Designing a minibinder for tobacco pathogenesis-related protein 1C

How does a small protein grip a surface where greasy side chains lie among polar groups and exposed backbone? It must cover the former while replacing the hydrogen bonds that water offers the latter. That is the problem posed by this site on the SCP domain of pathogenesis-related protein 1C from Nicotiana tabacum.

The target sequence: LDAHNTARADVGVEPLTWDDQVAAYAQNYASQLAADCNLVHSHGQYGENLAWGSGDFLTAAKAVEMWVNEKQYYAHDSNTCAQGQVCGHYTQVVWRNSVRVGCARVQCNNGGYIVSCNY

The starting 94-residue binder: SNEQELTIIIFNAHGEPQTIRLPVVDGRVDAERIKEKFRAIEDERFDEVRDRIIEAAERVRSVRDLINAAQRVAEELREESPDRSFNFVLLLQN

Structure prediction before any mutation:
């Protein structure tokens, strides 16, 4: 939560609040993916950022850091992303219309970890 | 068909990253594209992880396959040289 709200404060966007129901959704879906270590969006009712990391390297904070690092490629004035780059994780983190967030970190079958955040 | 972009970030033991992006169509990845992207890594500090993934890529057909290969390669390299391990982070964008 703090990493999200630090990034949002940097661009003048209202902070997110944690939502236990959204977090339960993230936990349930990440647990489904963990069964065979897949990375596939749920396409549910929430915005969704997903990450997988090898071993125990990927913490929830690290996942948010990786998503926020896309800001270096993003131009706010034009709402564009540098050619050949990806910005959609960052824009989800700082999306002004998002109010709530819930995340989960689940160890997957191969020993790595999935982090899911839903908005 | 649904086309997405997969971002692969490789960290060495010093926390220095190397980033690769691959197209994904309906959860599938192209082994030749994987080899192409990894061969383009010129930083010699990533030579061993690059070569291991290129070798594994022949058996990779999906994002799931790539995740399992990355985990296996990370485990192998950590076992061989704990001080020179690599870690992977994979991000998927719609």
């Amino acid at each position: 939560l703090d990493a999200h709200n630090t990034a949002r404060a940097d661009v003048g966007v209202e902070p997110l609040t944690w939502d236990d129901q959204v977090a339960a959704y993230a936990q349930n879906y990440a647990s489904q993916l963990a069964a065979d270590c897949n990375l596939v969006h749920s396409h549910g009712q929430y915005g969704e950022n997903l990450a997988w990391g090898s071993g125990d390297f990927l913490t929830a904070a690290k996942a948010v850091e990786m998503w926020v690092n896309e800001k270096q490629y993003y131009a706010h004035d034009s709402n564009t992303c540098a050619q050949g780059q990806v910005c959609g994780h960052y824009t989800q983190v700082v999306w002004r219309n998002s109010v709530r967030v819930g995340c989960a970190r689940v160890q997957c079958n191969n020993g790595g970890y999935i982090v899911s955040c839903n908005y | 068909s649904n086309e997405q972009e997969l971002t692969i970030i490789i960290f060495n033991a010093h926390g220095e990253p190397q980033t690769i992006r691959l197209p994904v169509v309906d959860g599938r990845v192209d082994a030749e594209r994987i080899k192409e992207k990894f061969r383009a890594i010129e930083d010699e500090r990533f030579d061993e992880v690059r070569d291991r993934i290129i070798e594994a890529a022949e058996r990779v057909r999906s994002v799931r396959d790539l995740i399992n290969a990355a985990q296996r390669v990370a485990e192998e390299l950590r076992e061989e040289s704990p001080d020179r391990s690599f870690n992977f982070v994979l991000l998927l964008q719609n």

Every structure and outcome here reflects a computed view of the interface, not a laboratory measurement. Each mutant is made from, and compared with, the best binder so far, called the parent sequence. Mutations are always in the binder.

1. Could serine in place of Pro17, with glycine in place of Leu90, weaken the interaction? Unlikely; it is predicted to stay similar, and neither mutation is kept. Position 17 has no lasting contact either way. Glycine gives up leucine's packing against target Trp52 but keeps the backbone hydrogen bond to it, while binder Phe88, on the same third strand, now meets the ring and perhaps compensates.

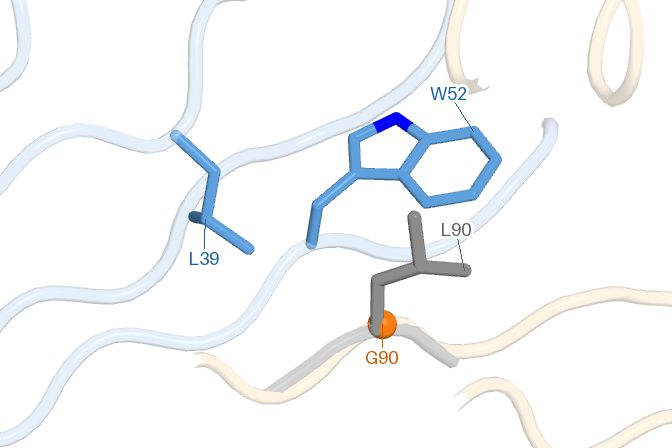
Glycine in place of Leu90 near target Leu39 and Trp52, with the old side chain gray, the new residue orange and the target blue. Here and below, any dashes link polar atoms that lie close in one sampled model; a bond that most other predictions lack is treated as absent in the text.

2. Can phenylalanine in place of Val63, with isoleucine in place of Asn87, be regarded as beneficial? No, the pair is predicted to be detrimental and is dropped. Phe63, in the binder's third helix, rests on target Leu39, which valine only grazes. Ile87 still meets target Phe57 but cannot hydrogen-bond to Ser54. Binder Arg64 and Ile67 also leave target Asn38, so the bulky ring may be displacing the helix, though either mutation could be responsible.

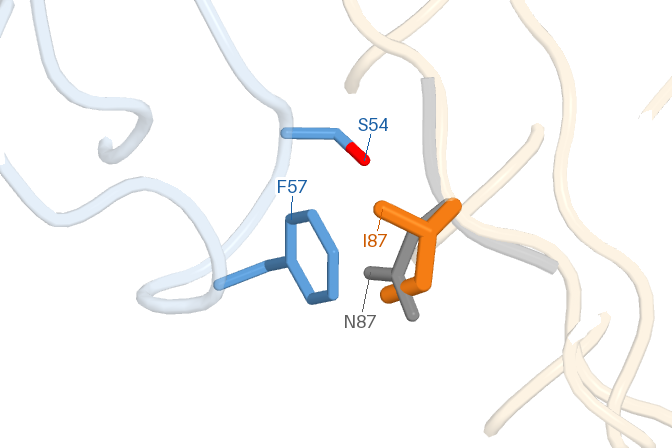
Isoleucine in place of Asn87, beside target Ser54 and Phe57.

3. How is the favourability of binding affected by histidine in place of Asn87? It is predicted to rise, and this mutant becomes the parent sequence. Histidine also forfeits the bond to target Ser54, but offers a ring to Phe57. Further along, binder Val89 reaches target Met66, and the binder's tail, Gln93 and Asn94, trades a hydrogen bond to target Gly88 for bonds to His41 and Glu48. The gain may come from this reseating.

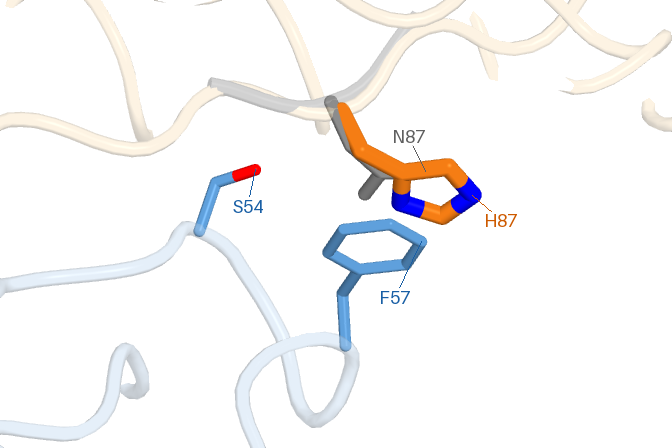
Histidine in place of Asn87, beside target Ser54 and Phe57.

4. Could leucine in place of Arg28, with glutamate in place of Gln71, weaken binding? Probably not; the prediction is similar, and the parent sequence stands. Loop position 28 has no stable target partner. On the third helix, Glu71 retains packing with target Trp52 and Asn110 and a bond to the Gly55 backbone. It adds contact with Ser54 but, lacking glutamine's donor group, loses the bond to the Asn110 backbone.

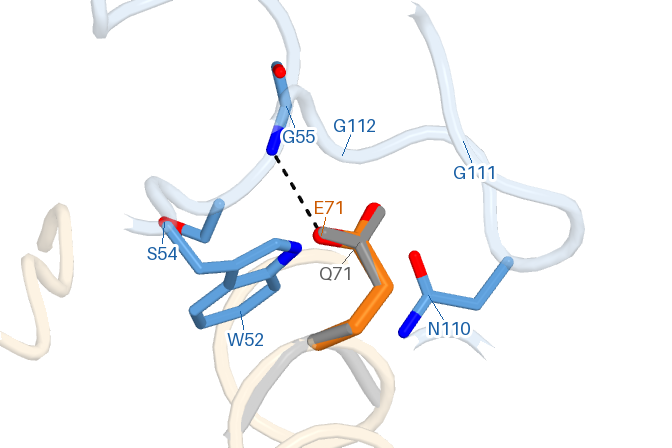
Glutamate in place of Gln71, among target Trp52, Ser54, Gly55 and Asn110.

5. Does valine in place of Ile9, with tyrosine in place of Leu92, benefit engagement? No, modelled binding suffers, and both are discarded. Position 9 still touches target Met66. Tyr92 keeps its backbone hydrogen bonds but stops packing against target His41, and the tail loses its bonds to target His41, Glu48 and Asn49. Tyrosine may be too large for the strand's end, although it is not tested alone.

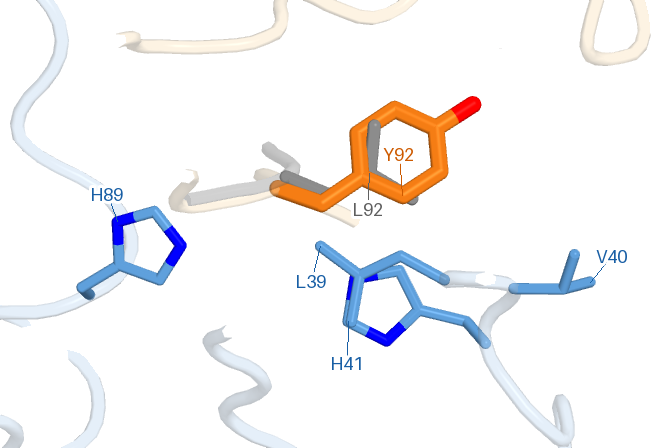
Tyrosine in place of Leu92, near target Leu39, Val40, His41 and His89.

6. What happens to the favourability of binding with phenylalanine in place of Leu90? It falls in the prediction, so leucine stays. Both residues pack against target Trp52 and pair with its backbone, yet the same tail bonds disappear again. Since glycine is tolerated here, excess bulk shifting the strand is a plausible cause.

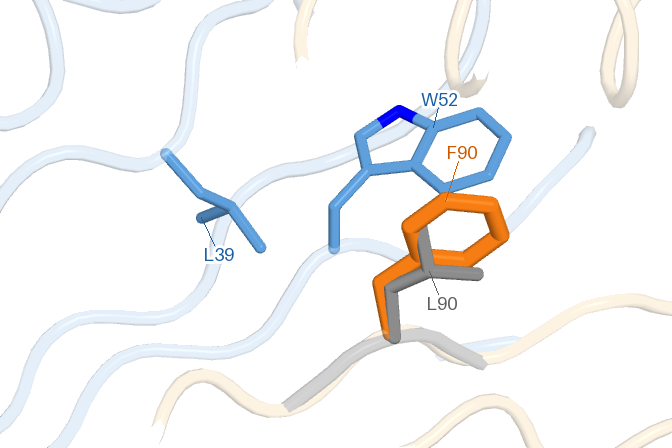
Phenylalanine in place of Leu90, beside target Leu39 and Trp52.

7. Could valine in place of Ile67, with isoleucine in place of Leu90, weaken the interaction? Yes, a slight weakening is predicted, and neither is retained. Ile67 spans target Cys37, Asn38, Leu39 and Trp52, whereas the shorter valine reaches only Trp52. Ile90 keeps leucine's contacts and adds target Leu39, perhaps offsetting part of that loss.

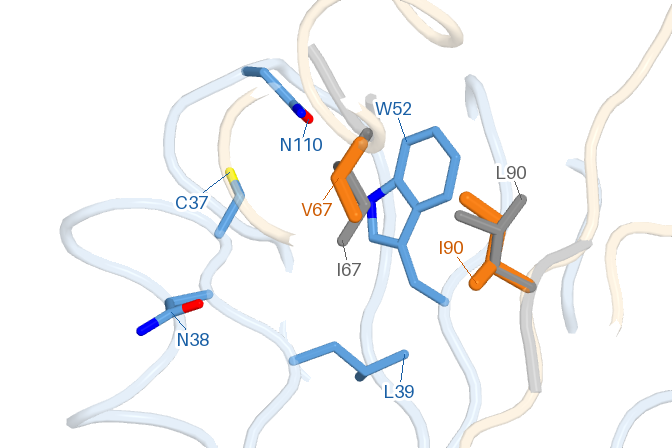
Isoleucine in place of Leu90 and valine in place of Ile67, near target Cys37, Asn38, Leu39 and Trp52.

8. Can leucine in place of Glu5, with glutamate in place of Gln71, be considered beneficial? Yes, predicted binding improves, and both enter the parent sequence. Glu71 repeats the contacts seen in mutant 4. Position 5, on the first strand, touches target Val86 before and after, but leucine suits that nonpolar neighbour better than a carboxylate does. Leu5 is thus a plausible contributor, though neither mutation is isolated.

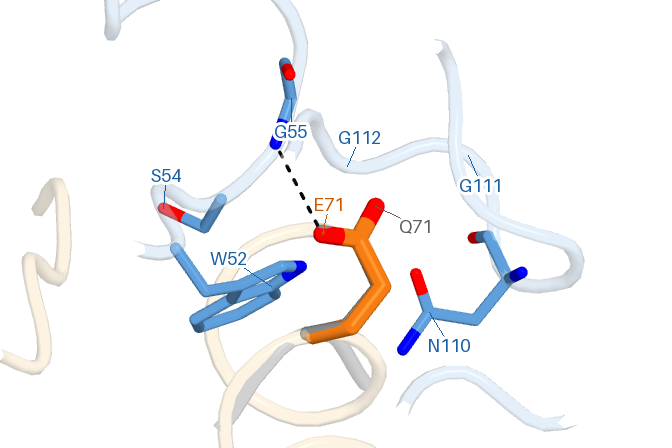
Glutamate in place of Gln71, facing target Trp52, Ser54, Gly55 and Asn110.

9. How does binding respond to valine in place of Glu3, with glutamine in place of Gly27? Its computed favourability hardly moves, so the parent sequence remains. Position 3 makes no persistent contact. Gln27 reaches from a loop to touch target Val40 and hydrogen-bond to the Leu39 backbone, but binder Arg64 loses its salt bridge to target Asp36 and its contact with Asn38. These changes may cancel.

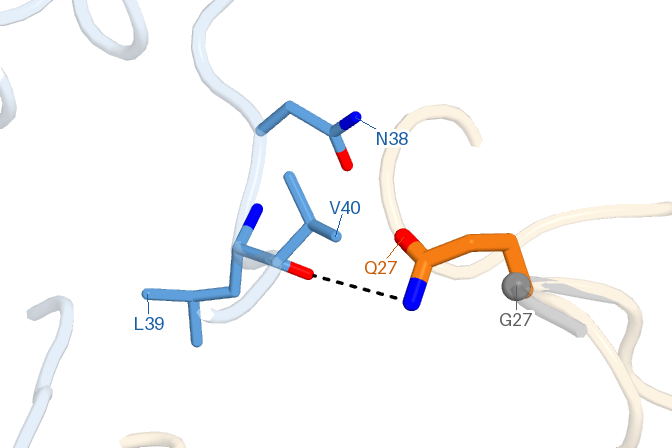
Glutamine in place of Gly27, beside target Asn38, Leu39 and Val40.

10. Might glycine in place of His14, with glutamine in place of Gly27, loosen the complex? Unlikely; binding is expected to stay similar, and the mutant is set aside. Neither residue at loop position 14 engages the target steadily. Gln27 gains only packing with target Val40, while nearby binder Arg64 and Ile67 lose touch with target Asn38 and Leu39, respectively.

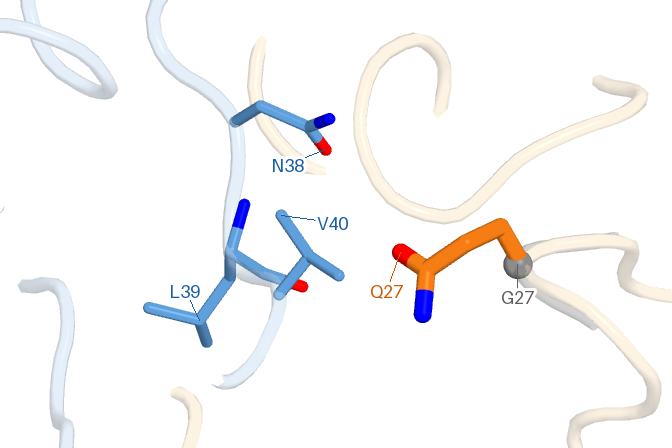
Glutamine in place of Gly27, near target Asn38, Leu39 and Val40.

11. Is asparagine in place of His87 beneficial? No, it is predicted to be inconsequential, and histidine stays. The bond to target Ser54 returns and packing with Phe57 persists. This reversal of mutant 3 leaves the tail's bonds intact, which suggests that histidine's advantage depends on the surrounding sequence.

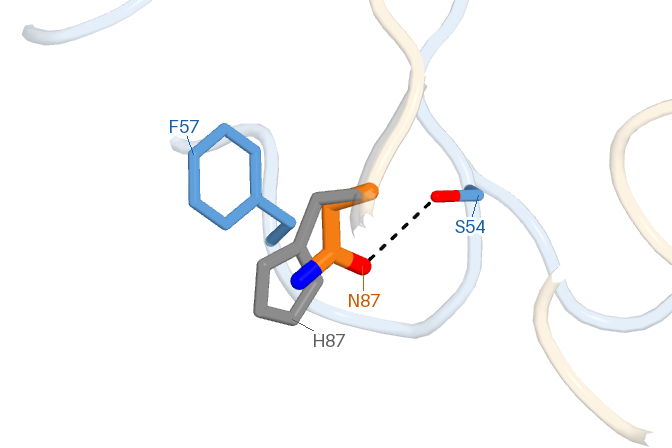
Asparagine in place of His87, beside target Ser54 and Phe57.

12. How is binding affected by aspartate in place of Asn12, with glutamine in place of Gly27? It is essentially unaffected in the prediction, and neither is adopted. Position 12 finds no regular partner. Gln27 bonds to the backbone of target Leu39 and touches Val40, but binder Ile67 loses its packing with Leu39, possibly an even exchange.

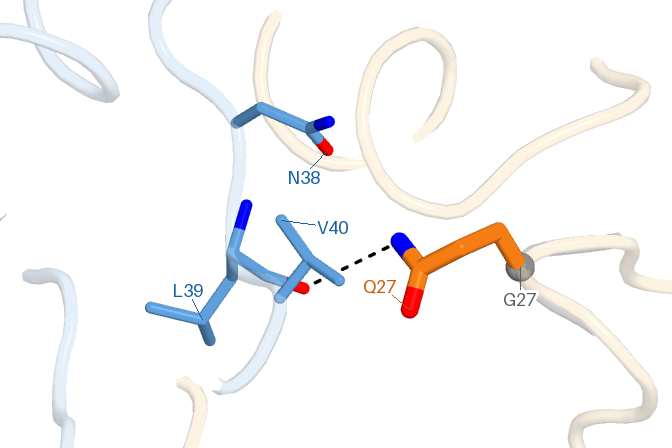
Glutamine in place of Gly27, with target Asn38, Leu39 and Val40.

13. Could histidine in place of Arg21 weaken the interaction? Probably not; modelled binding is similar, and arginine remains. On the second strand, histidine still lies against target Gln85 but loses arginine's hydrogen bond to it. That bond appears to contribute little, perhaps because water substitutes readily.

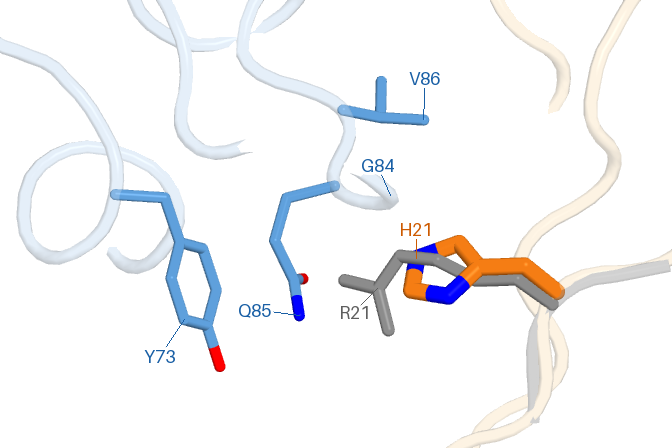
Histidine in place of Arg21, near target Gln85 and Val86.

14. Can proline in place of Leu5, with glutamine in place of Glu71, help engagement? No, the predicted effect is detrimental, and both are rejected. Gln71 regains its bond to the backbone of target Asn110 and leaves Ser54. Pro5 still touches target Val86, but the tail loses its bonds to target His41, Glu48 and Asn49. Proline lacks a backbone NH and may distort the sheet, though the two effects cannot be separated.

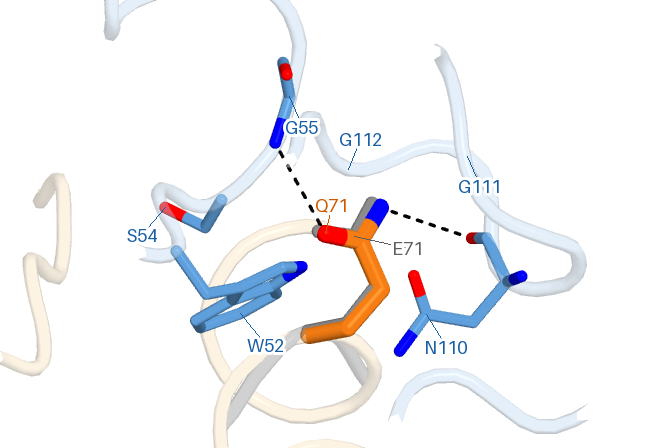
Glutamine in place of Glu71, among target Trp52, Ser54, Gly55 and Asn110.

15. How does the favourability of binding change with glutamine in place of Gly27 and lysine in place of Glu42? It is predicted to rise slightly, and both are carried forward. Gln27 adds its bond to target Leu39 and packing with Val40, this time without losses elsewhere. Loop position 42 has no sustained contact before or after, so the contacts do not explain any part that lysine plays.

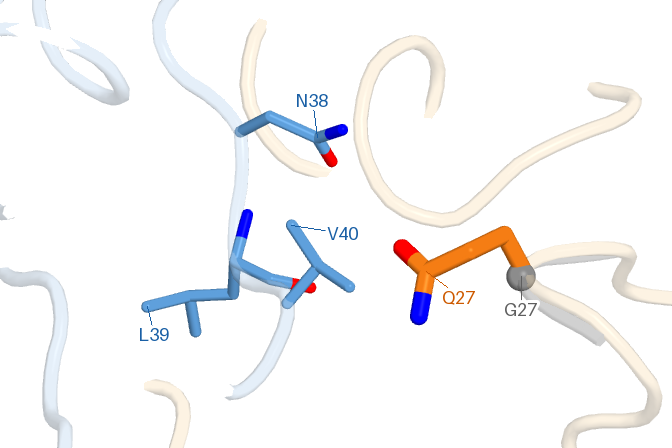
Glutamine in place of Gly27, alongside target Asn38, Leu39 and Val40.

The best design overall carries Leu5, Gln27, Lys42, Glu71 and His87. Its interface is confidently modelled, and it is predicted to fare far better than the start.

Its sequence: SNEQLLTIIIFNAHGEPQTIRLPVVDQRVDAERIKEKFRAIKDERFDEVRDRIIEAAERVRSVRDLINAAERVAEELREESPDRSFHFVLLLQN

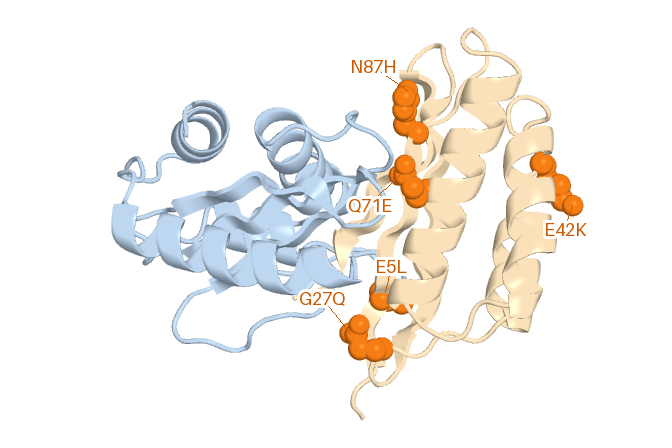
The final complex, with the target pale blue, the binder pale orange and side chains that differ from the start as orange spheres.

What, then, does this target want? The predictions favour a binder strand whose positions 88 and 90 pair with the backbone of target Ser54 and Trp52. Nonpolar binder residues Phe11, Val89 and Leu91 cover the patch around target Phe57, Met66 and Trp67. The tail should stay bonded to target His41, Glu48 and Asn49, since every mutant that loses those bonds fares worse. On the helix, the favoured design has isoleucine at 67 spanning target Leu39 and Trp52, and arginine at 64 facing target Asp36.

The predictions also favour leucine at 5 together with glutamate at 71, and, depending on context, histidine at 87 and glutamine at 27. They disfavour phenylalanine at 90. With less certainty, because these mutations come in pairs, they also argue against aromatic bulk at 63 or 92, isoleucine at 87, a shorter side chain at 67 and proline at 5.